Side-chain swaps in a minibinder against PqqD

The target is coenzyme PQQ synthesis protein D (PqqD) from Actinomycetes. Its site is a largely helical surface of nonpolar and charged residues, bordered by strands and loops. Every structure and binding outcome here comes from computation, and none has been measured.

Target sequence: MPVRPVPGVKVTVSQNGRLQLFSTLTEKRFECNGVGTAIWIALRQHDGKTGAAATMLADLWRTDPDNTLADIEMWVDELTDAGLLHTES

Starting binder, 90 residues: SLRIQMRAFKEERGVFLYHFKQNAGDPEAREMKKLFEKVWKKVEATPDEEDDDDELEELIKKLLSYLLRSIRGAYEEARRTGRRFRHNHQ

In silico complex, binder last:
Amino acid sequence: MPVRPVPGVKVTVSQNGRLQLFSTLTEKRFECNGVGTAIWIALRQHDGKTGAAATMLADLWRTDPDNTLADIEMWVDELTDAGLLHTES
Amino acid sequence: SLRIQMRAFKEERGVFLYHFKQNAGDPEAREMKKLFEKVWKKVEATPDEEDDDDELEELIKKLLSYLLRSIRGAYEEARRTGRRFRHNHQ
Repeated sequence: MPVRPVPGVKVTVSQNGRLQLFSTLTEKRFECNGVGTAIWIALRQHDGKTGAAATMLADLWRTDPDNTLADIEMWVDELTDAGLLHTES
Repeated sequence: SLRIQMRAFKEERGVFLYHFKQNAGDPEAREMKKLFEKVWKKVEATPDEEDDDDELEELIKKLLSYLLRSIRGAYEEARRTGRRFRHNHQ
């Protein structure tokens, strides 16, 4: 079940290279740090599939894939709670 | 698929540009910038629905993987400081 931006969310990149998600409907903003930016990139490259994104990042970073998945899921939960992401069914 | 890779590539253009600016002194970043410029021109010329160019898809994957590896240091720092990996969004 892939993770997607909620309708009305725009993704922009600031002059500092950080991704920002902004809801045009609720005016909520979330500015990613470098790690959050990488999670987003991996998710978009893998069509919102958190397992695939975690596997890719864990391989590239030579780190534990289970910990990486847990971090991605908590990051996704945070943005979902802010109304910026949703899981498609 | 090529469509997914091209969408991701377009969304992250600003991240690539910032990275190359900050790393202008790094020879690998200079080489990857040259590749980025060639691939960007090809993507601009490619219809959004195109799904049948394996070479282009692999070049985009190479660039995205390069970019993701370049931020490994921020991940390692977050782990060393005990910060939650995902909460460094400020």

Each round makes one or two swaps in the working design, the best binder so far, and is judged against it.

Round 1. Problem: Is it true, as a colleague thinks, that p.Arg72Phe with p.Tyr75Leu weakens binding? Solution: Yes, predicted binding is poorer. In binder helix 3, Phe72 still lies against target Trp61 but cannot make arginine's hydrogen bond to its backbone. Leu75 keeps tyrosine's partners, target Val35 and Trp61, with a smaller side chain. Either the lost bond or the lost bulk could be responsible, and both swaps are dropped.

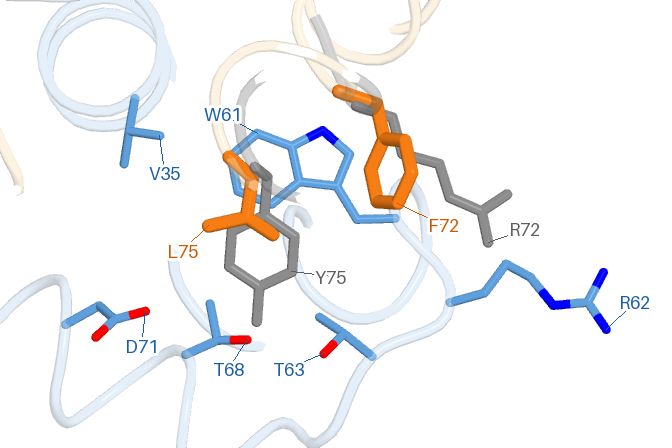
The swaps p.Arg72Phe and p.Tyr75Leu near target Val35, Trp61 and Asp71, with old side chains gray, new ones orange and target residues blue. These views use one predicted model apiece and draw its polar contacts as dashes; the text goes by what most predictions agree on, which may be fewer bonds.

Round 2. Problem: What happens to binding with p.Phe85His? Solution: It is predicted to stay put. In a binder loop, Phe85 rests on target Val35, Ile39 and Asp71, whereas histidine only grazes target Met74. That packing seems dispensable, but without a gain Phe85 stays.

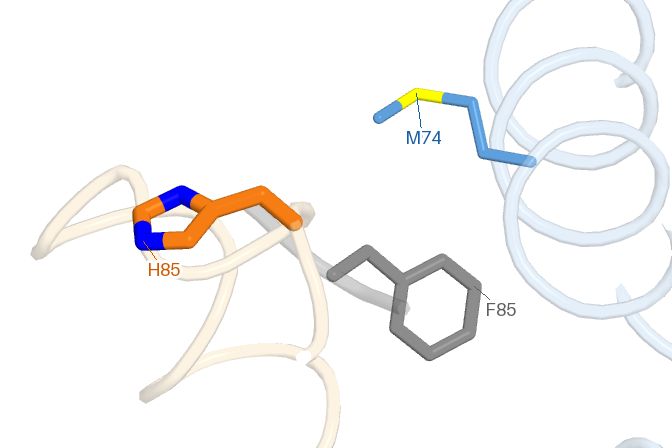
The swap p.Phe85His near target Met74, with the old binder laid onto the new pose.

Round 3. Problem: Would you expect p.Tyr18Asn with p.Tyr66Phe to help the binder engage the target? Solution: No, modelled engagement seems unaffected. In binder helix 1, Tyr18 covers target Gln15, Asn16 and Gly17. Asparagine loses Gln15 but hydrogen-bonds to the Asn16 backbone, perhaps an even trade. Binder position 66 has no lasting target contact either way. Neither swap is kept.

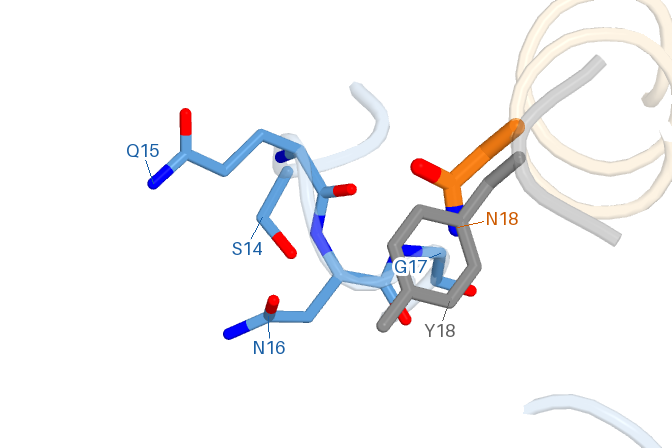
The swap p.Tyr18Asn beside target Gln15, Asn16 and Gly17.

Round 4. Problem: I'm curious: does p.His89Arg leave the target bound more firmly? Solution: No, about as firmly, by prediction. Binder loop residue His89 merely brushes target Glu31, and arginine finds no stable partner, so little seems at stake. His89 remains.

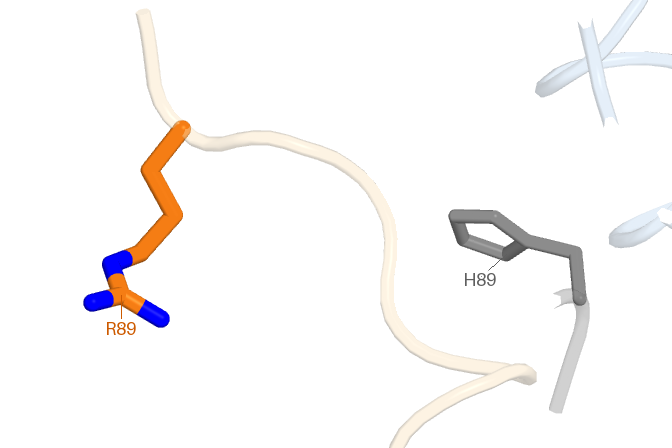
The swap p.His89Arg, with the old binder laid onto the new pose and no target residue close enough to draw.

Round 5. Problem: A colleague thinks the p.Arg72Lys variant binds more poorly; do you agree? Solution: No, computed binding is comparable. Lysine, also long and positive, preserves both the packing against target Trp61 and the hydrogen bond to its backbone, which probably explains the tie. The binder keeps Arg72.

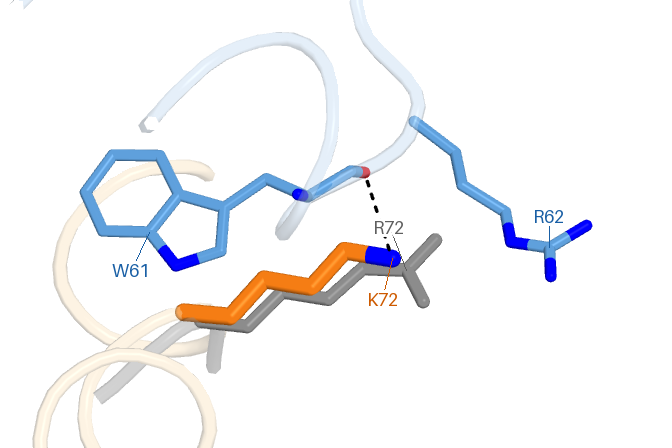
The swap p.Arg72Lys beside target Trp61 and Arg62.

Round 6. Problem: What becomes of binding in the p.Ala8Ser variant? Solution: It is expected to hold steady. Both small side chains sit against target Arg44 from binder helix 1, and serine's hydroxyl adds no hydrogen bond to the target. Ala8 stays.

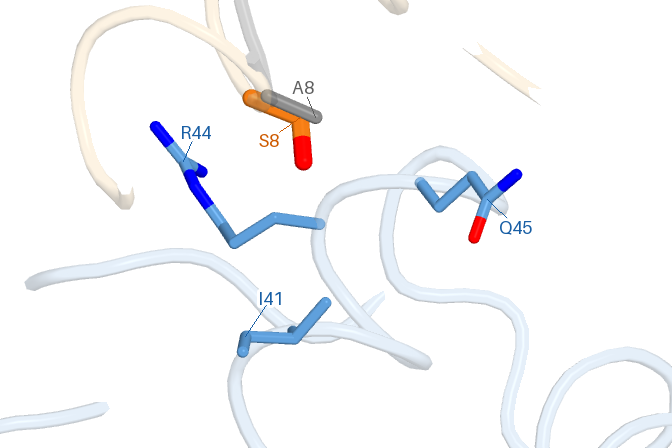
The swap p.Ala8Ser near target Ile41, Arg44 and Gln45.

Round 7. Problem: Should p.Arg79Ser with p.Gln90Arg help engagement? Solution: No, predicted engagement is much the same. Serine gives up the hydrogen bond from Arg79, in binder helix 3, to target Thr63, while the binder's last residue has no steady partner in either form. The bond may be worth little, or be offset by new helix 1 packing on target Arg44 and Gln45. Both swaps are set aside.

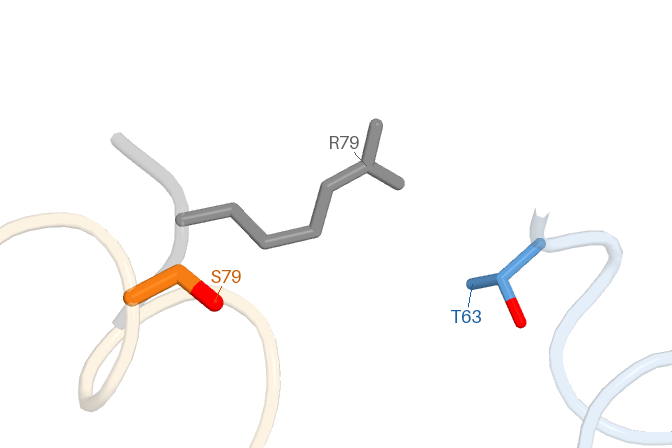
The swap p.Arg79Ser near target Thr63.

Round 8. Problem: I would appreciate your insight: is the target held more firmly after p.His89Thr? Solution: No, just as firmly in the model. Threonine, like arginine earlier, loses the faint touch on target Glu31, again suggesting that this loop position contributes little. The working design is unchanged.

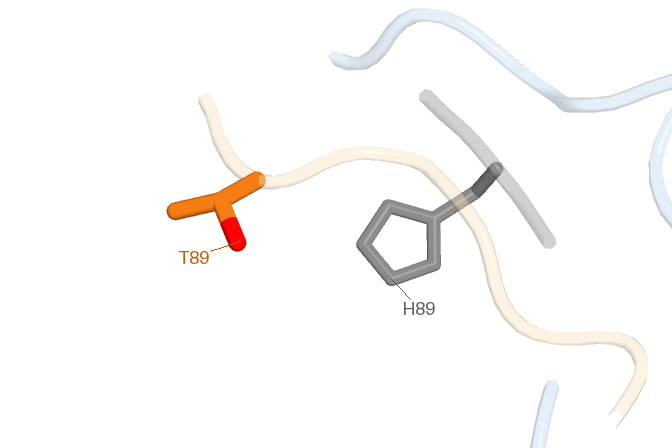
The swap p.His89Thr, with the old binder overlaid on the new pose and no target residue within drawing range.

Round 9. Problem: Is my colleague right that p.Arg69Leu makes binding poorer? Solution: No, the variant is predicted to bind more strongly. Both side chains reach from binder helix 3 to target Leu60, but leucine plausibly suits that nonpolar neighbour better than a charged residue does. Elsewhere, binder Leu67 gains packing with target Ile41, and binder Glu11 with target Arg44. Leu69 joins the working design.

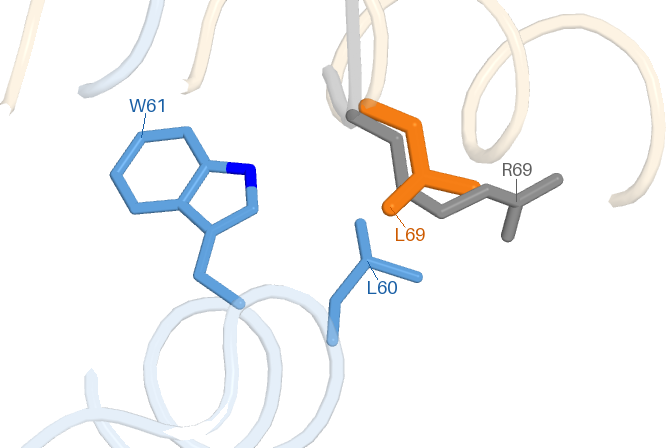
The swap p.Arg69Leu beside target Leu60 and Trp61.

Round 10. Problem: What happens to binding with p.Ile71Phe? Solution: Predicted binding goes up. In the working design, Ile71 of helix 3 meets target Gly34, whereas phenylalanine spreads over Gly34, Thr37 and Ala38. These small residues likely leave room for a broad ring. The gain comes even though binder Arg7 loses its hydrogen bond to the target Arg44 backbone. Phe71 is carried forward.

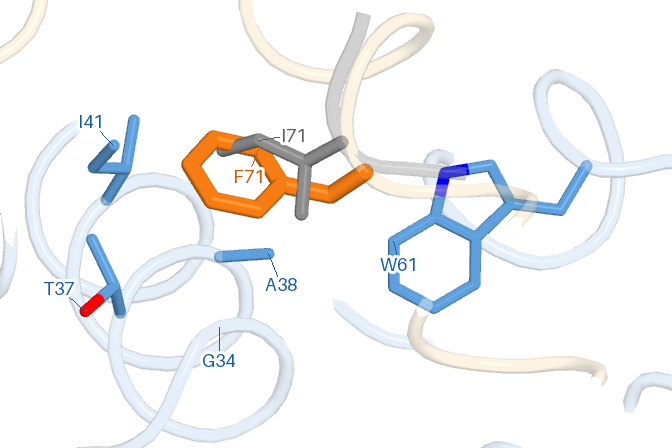
The swap p.Ile71Phe near target Gly34, Thr37 and Ala38.

Round 11. Problem: Would you expect p.Gly14Tyr with p.Phe85Val to aid engagement? Solution: No, computed engagement hardly moves. In binder helix 1, Tyr14 settles on target Val13, which glycine scarcely reaches. In the binder loop, Val85 retains target Trp75 but loses Val35, Ile39, Asp71 and Met74. The effects may cancel, or both be small. Neither swap is adopted.

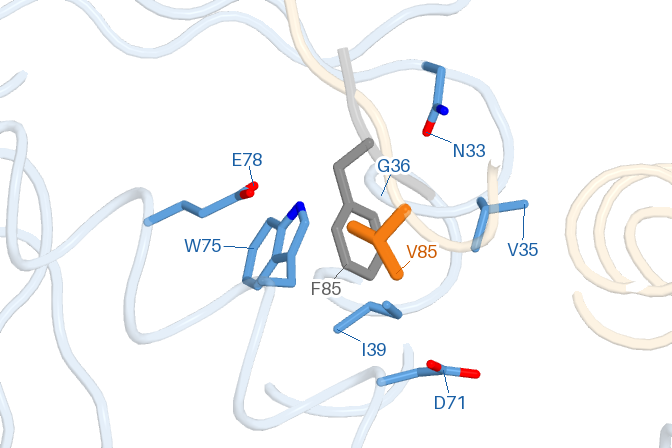
The swap p.Phe85Val near target Val35, Ile39, Asp71 and Trp75.

Round 12. Problem: I wonder, does p.Arg72Gln tighten the hold on the target? Solution: No, the predicted hold is just as firm. Glutamine loses contact with target Arg62 but keeps the packing and backbone hydrogen bond at Trp61. Positive charge therefore appears unnecessary here. Arg72 remains.

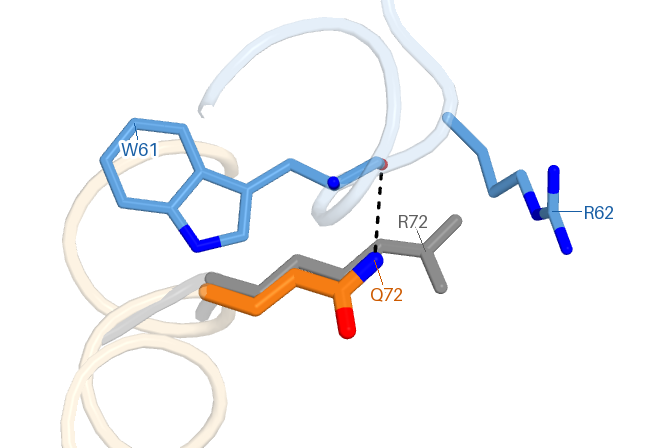
The swap p.Arg72Gln beside target Trp61 and Arg62.

Round 13. Problem: My colleague expects poorer binding from p.Tyr18Phe with p.Arg72Asn; what is your opinion? Solution: The prediction agrees with your colleague. Binder Phe18 keeps target Asn16 and Gly17 but loses Gln15. Binder Asn72 touches target Trp61 without bonding to its backbone, perhaps because it is shorter than glutamine. That fits the earlier swaps at 72, though this round cannot separate the two changes. Both are discarded.

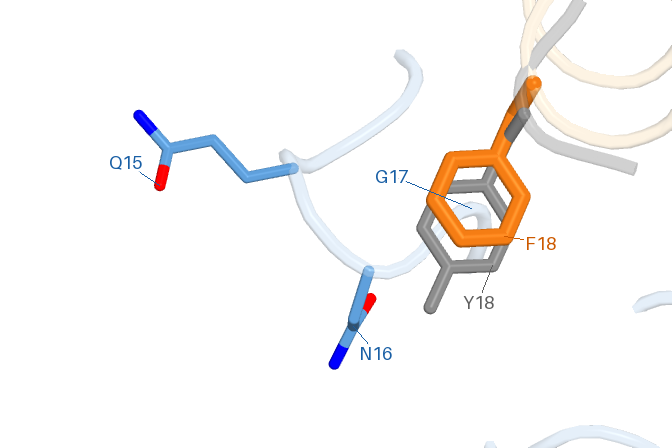
The swap p.Tyr18Phe beside target Gln15, Asn16 and Gly17.

Round 14. Problem: How does binding respond to p.Leu68Phe? Solution: It is expected to go down. Leu68, in binder helix 3, nestles among target Ala38, Ile41, Met56, Leu57 and Leu60. Phenylalanine trades Ala38 for Ala42 and keeps the hydrogen bond between its own backbone and target Trp61. The contacts alone do not explain the drop, though the rigid ring may fit this pocket less well. Leu68 stays.

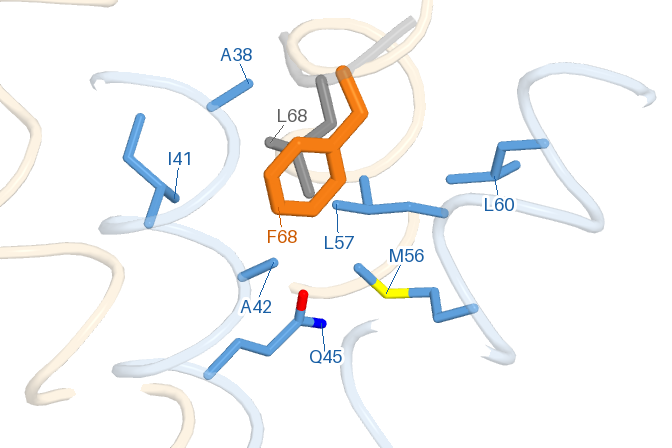
The swap p.Leu68Phe among target Ala38, Ile41, Ala42, Met56, Leu57 and Leu60.

Round 15. Problem: Would p.Leu68Phe help engagement if paired with p.Arg84Met? Solution: No, the pair is predicted to hinder it. Phe68 repeats its previous contacts. In the binder loop, Met84 keeps a backbone hydrogen bond to target Asn33 but replaces the salt bridge to target Asp71 with simple packing. Since Phe68 is unfavorable alone, the bridge's value remains uncertain. Neither swap is kept.

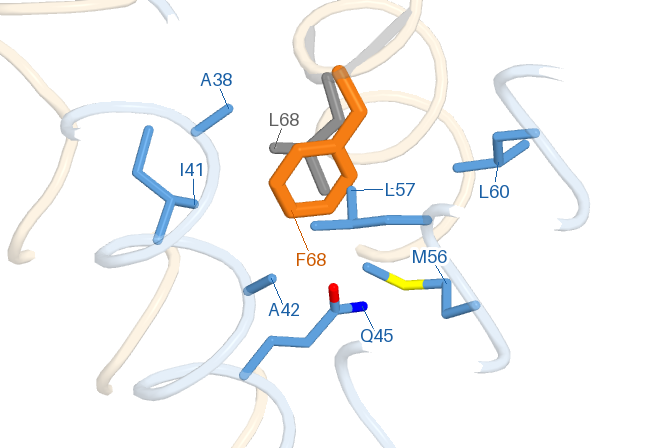
The swap p.Leu68Phe near target Ile41, Met56, Leu57 and Leu60.

Round 16. Problem: I'm curious: do p.Glu12Ala and p.Ala74Glu leave the target bound more firmly? Solution: Yes, more firmly, as modelled. In binder helix 3, Ala74 only skims target Val35, while Glu74 forms a salt bridge with target Arg18, lies against Gly34 and hydrogen-bonds to its backbone. In helix 1, Ala12 keeps the contact with target Ile41 and removes a charge beside that nonpolar residue. Binder Glu11 also gains a hydrogen bond to target Trp40, while binder Arg84 loses its bond to target Asn33. Either swap could supply the benefit, and both enter the working design.

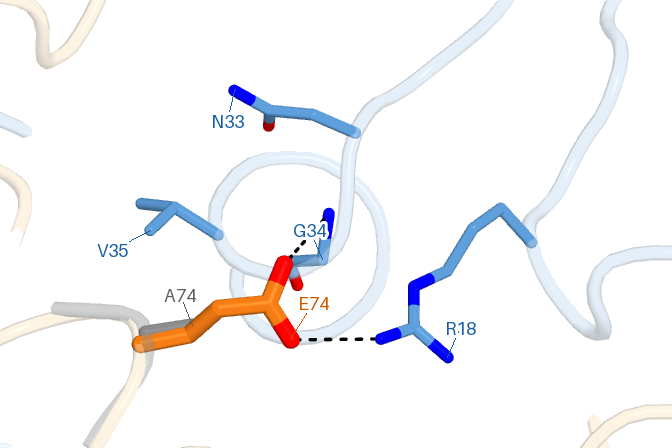
The swap p.Ala74Glu near target Arg18, Gly34 and Val35.

Round 17. Problem: Is it true, as a colleague suspects, that p.Tyr18Phe with p.Asn88His weakens binding? Solution: No, predicted binding is comparable. Binder Phe18 keeps target Gln15, Asn16 and Gly17, so tyrosine's hydroxyl seems optional, which points toward Asn72 as the trouble in round 13. Binder loop residue 88 adds packing on target Glu31 and retains their backbone-to-backbone hydrogen bond. Neither swap is taken up.

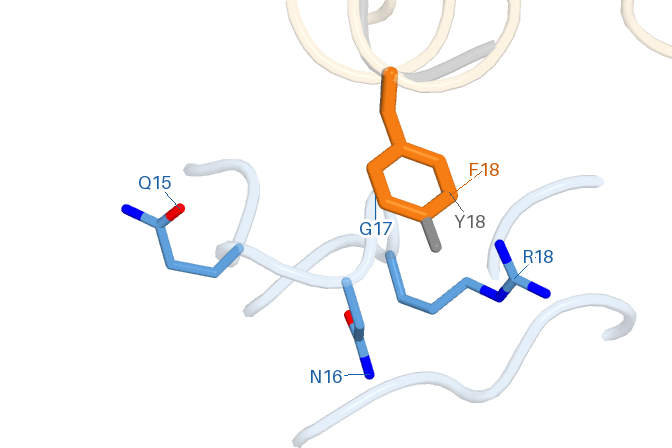
The swap p.Tyr18Phe beside target Gln15, Asn16, Gly17 and Arg18.

The best design comes from round 16 and carries p.Glu12Ala, p.Arg69Leu, p.Ile71Phe and p.Ala74Glu. It is predicted to bind far better than the start, and its interface is modelled with confidence.

Final sequence: SLRIQMRAFKEARGVFLYHFKQNAGDPEAREMKKLFEKVWKKVEATPDEEDDDDELEELIKKLLSYLLLSFRGEYEEARRTGRRFRHNHQ

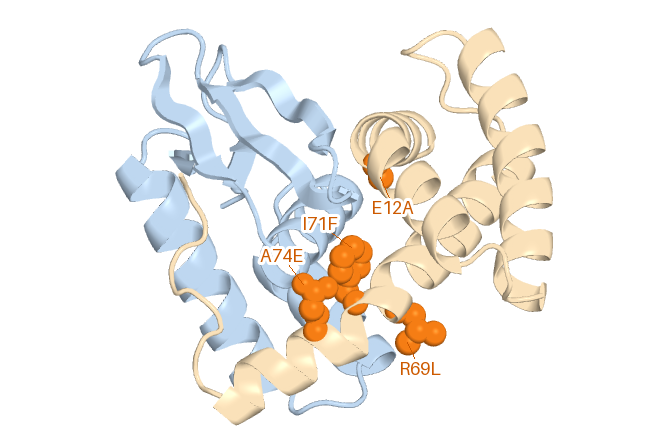
The whole final complex, with the target pale blue, the binder pale orange and side chains that differ from the start as orange spheres.

For this target, the predictions favor well-fitted nonpolar side chains on binder helix 3: leucine at 68 in the pocket around target Ile41 and Leu57, leucine at 69, and phenylalanine at 71 over target Gly34, Thr37 and Ala38. They also favor glutamate at 74, facing target Arg18, together with alanine at 12, although these are tested only as a pair. Position 72 does best with a long hydrogen-bond donor (arginine, lysine or glutamine), but its bond to target Trp61 is absent from the final model, so that explanation is tentative.

Around this core, binder Gln5 hydrogen-bonds to target Gln45, binder Glu11 pairs with target Arg44, and binder Tyr75, Arg79 and Arg84 converge on target Asp71. Binder positions 8, 14, 18, 66, 79, 85 and 88 to 90 accept swaps with little predicted change. The predictions argue against phenylalanine at 68 and, on the evidence of paired swaps, against phenylalanine or asparagine at 72 and possibly leucine at 75.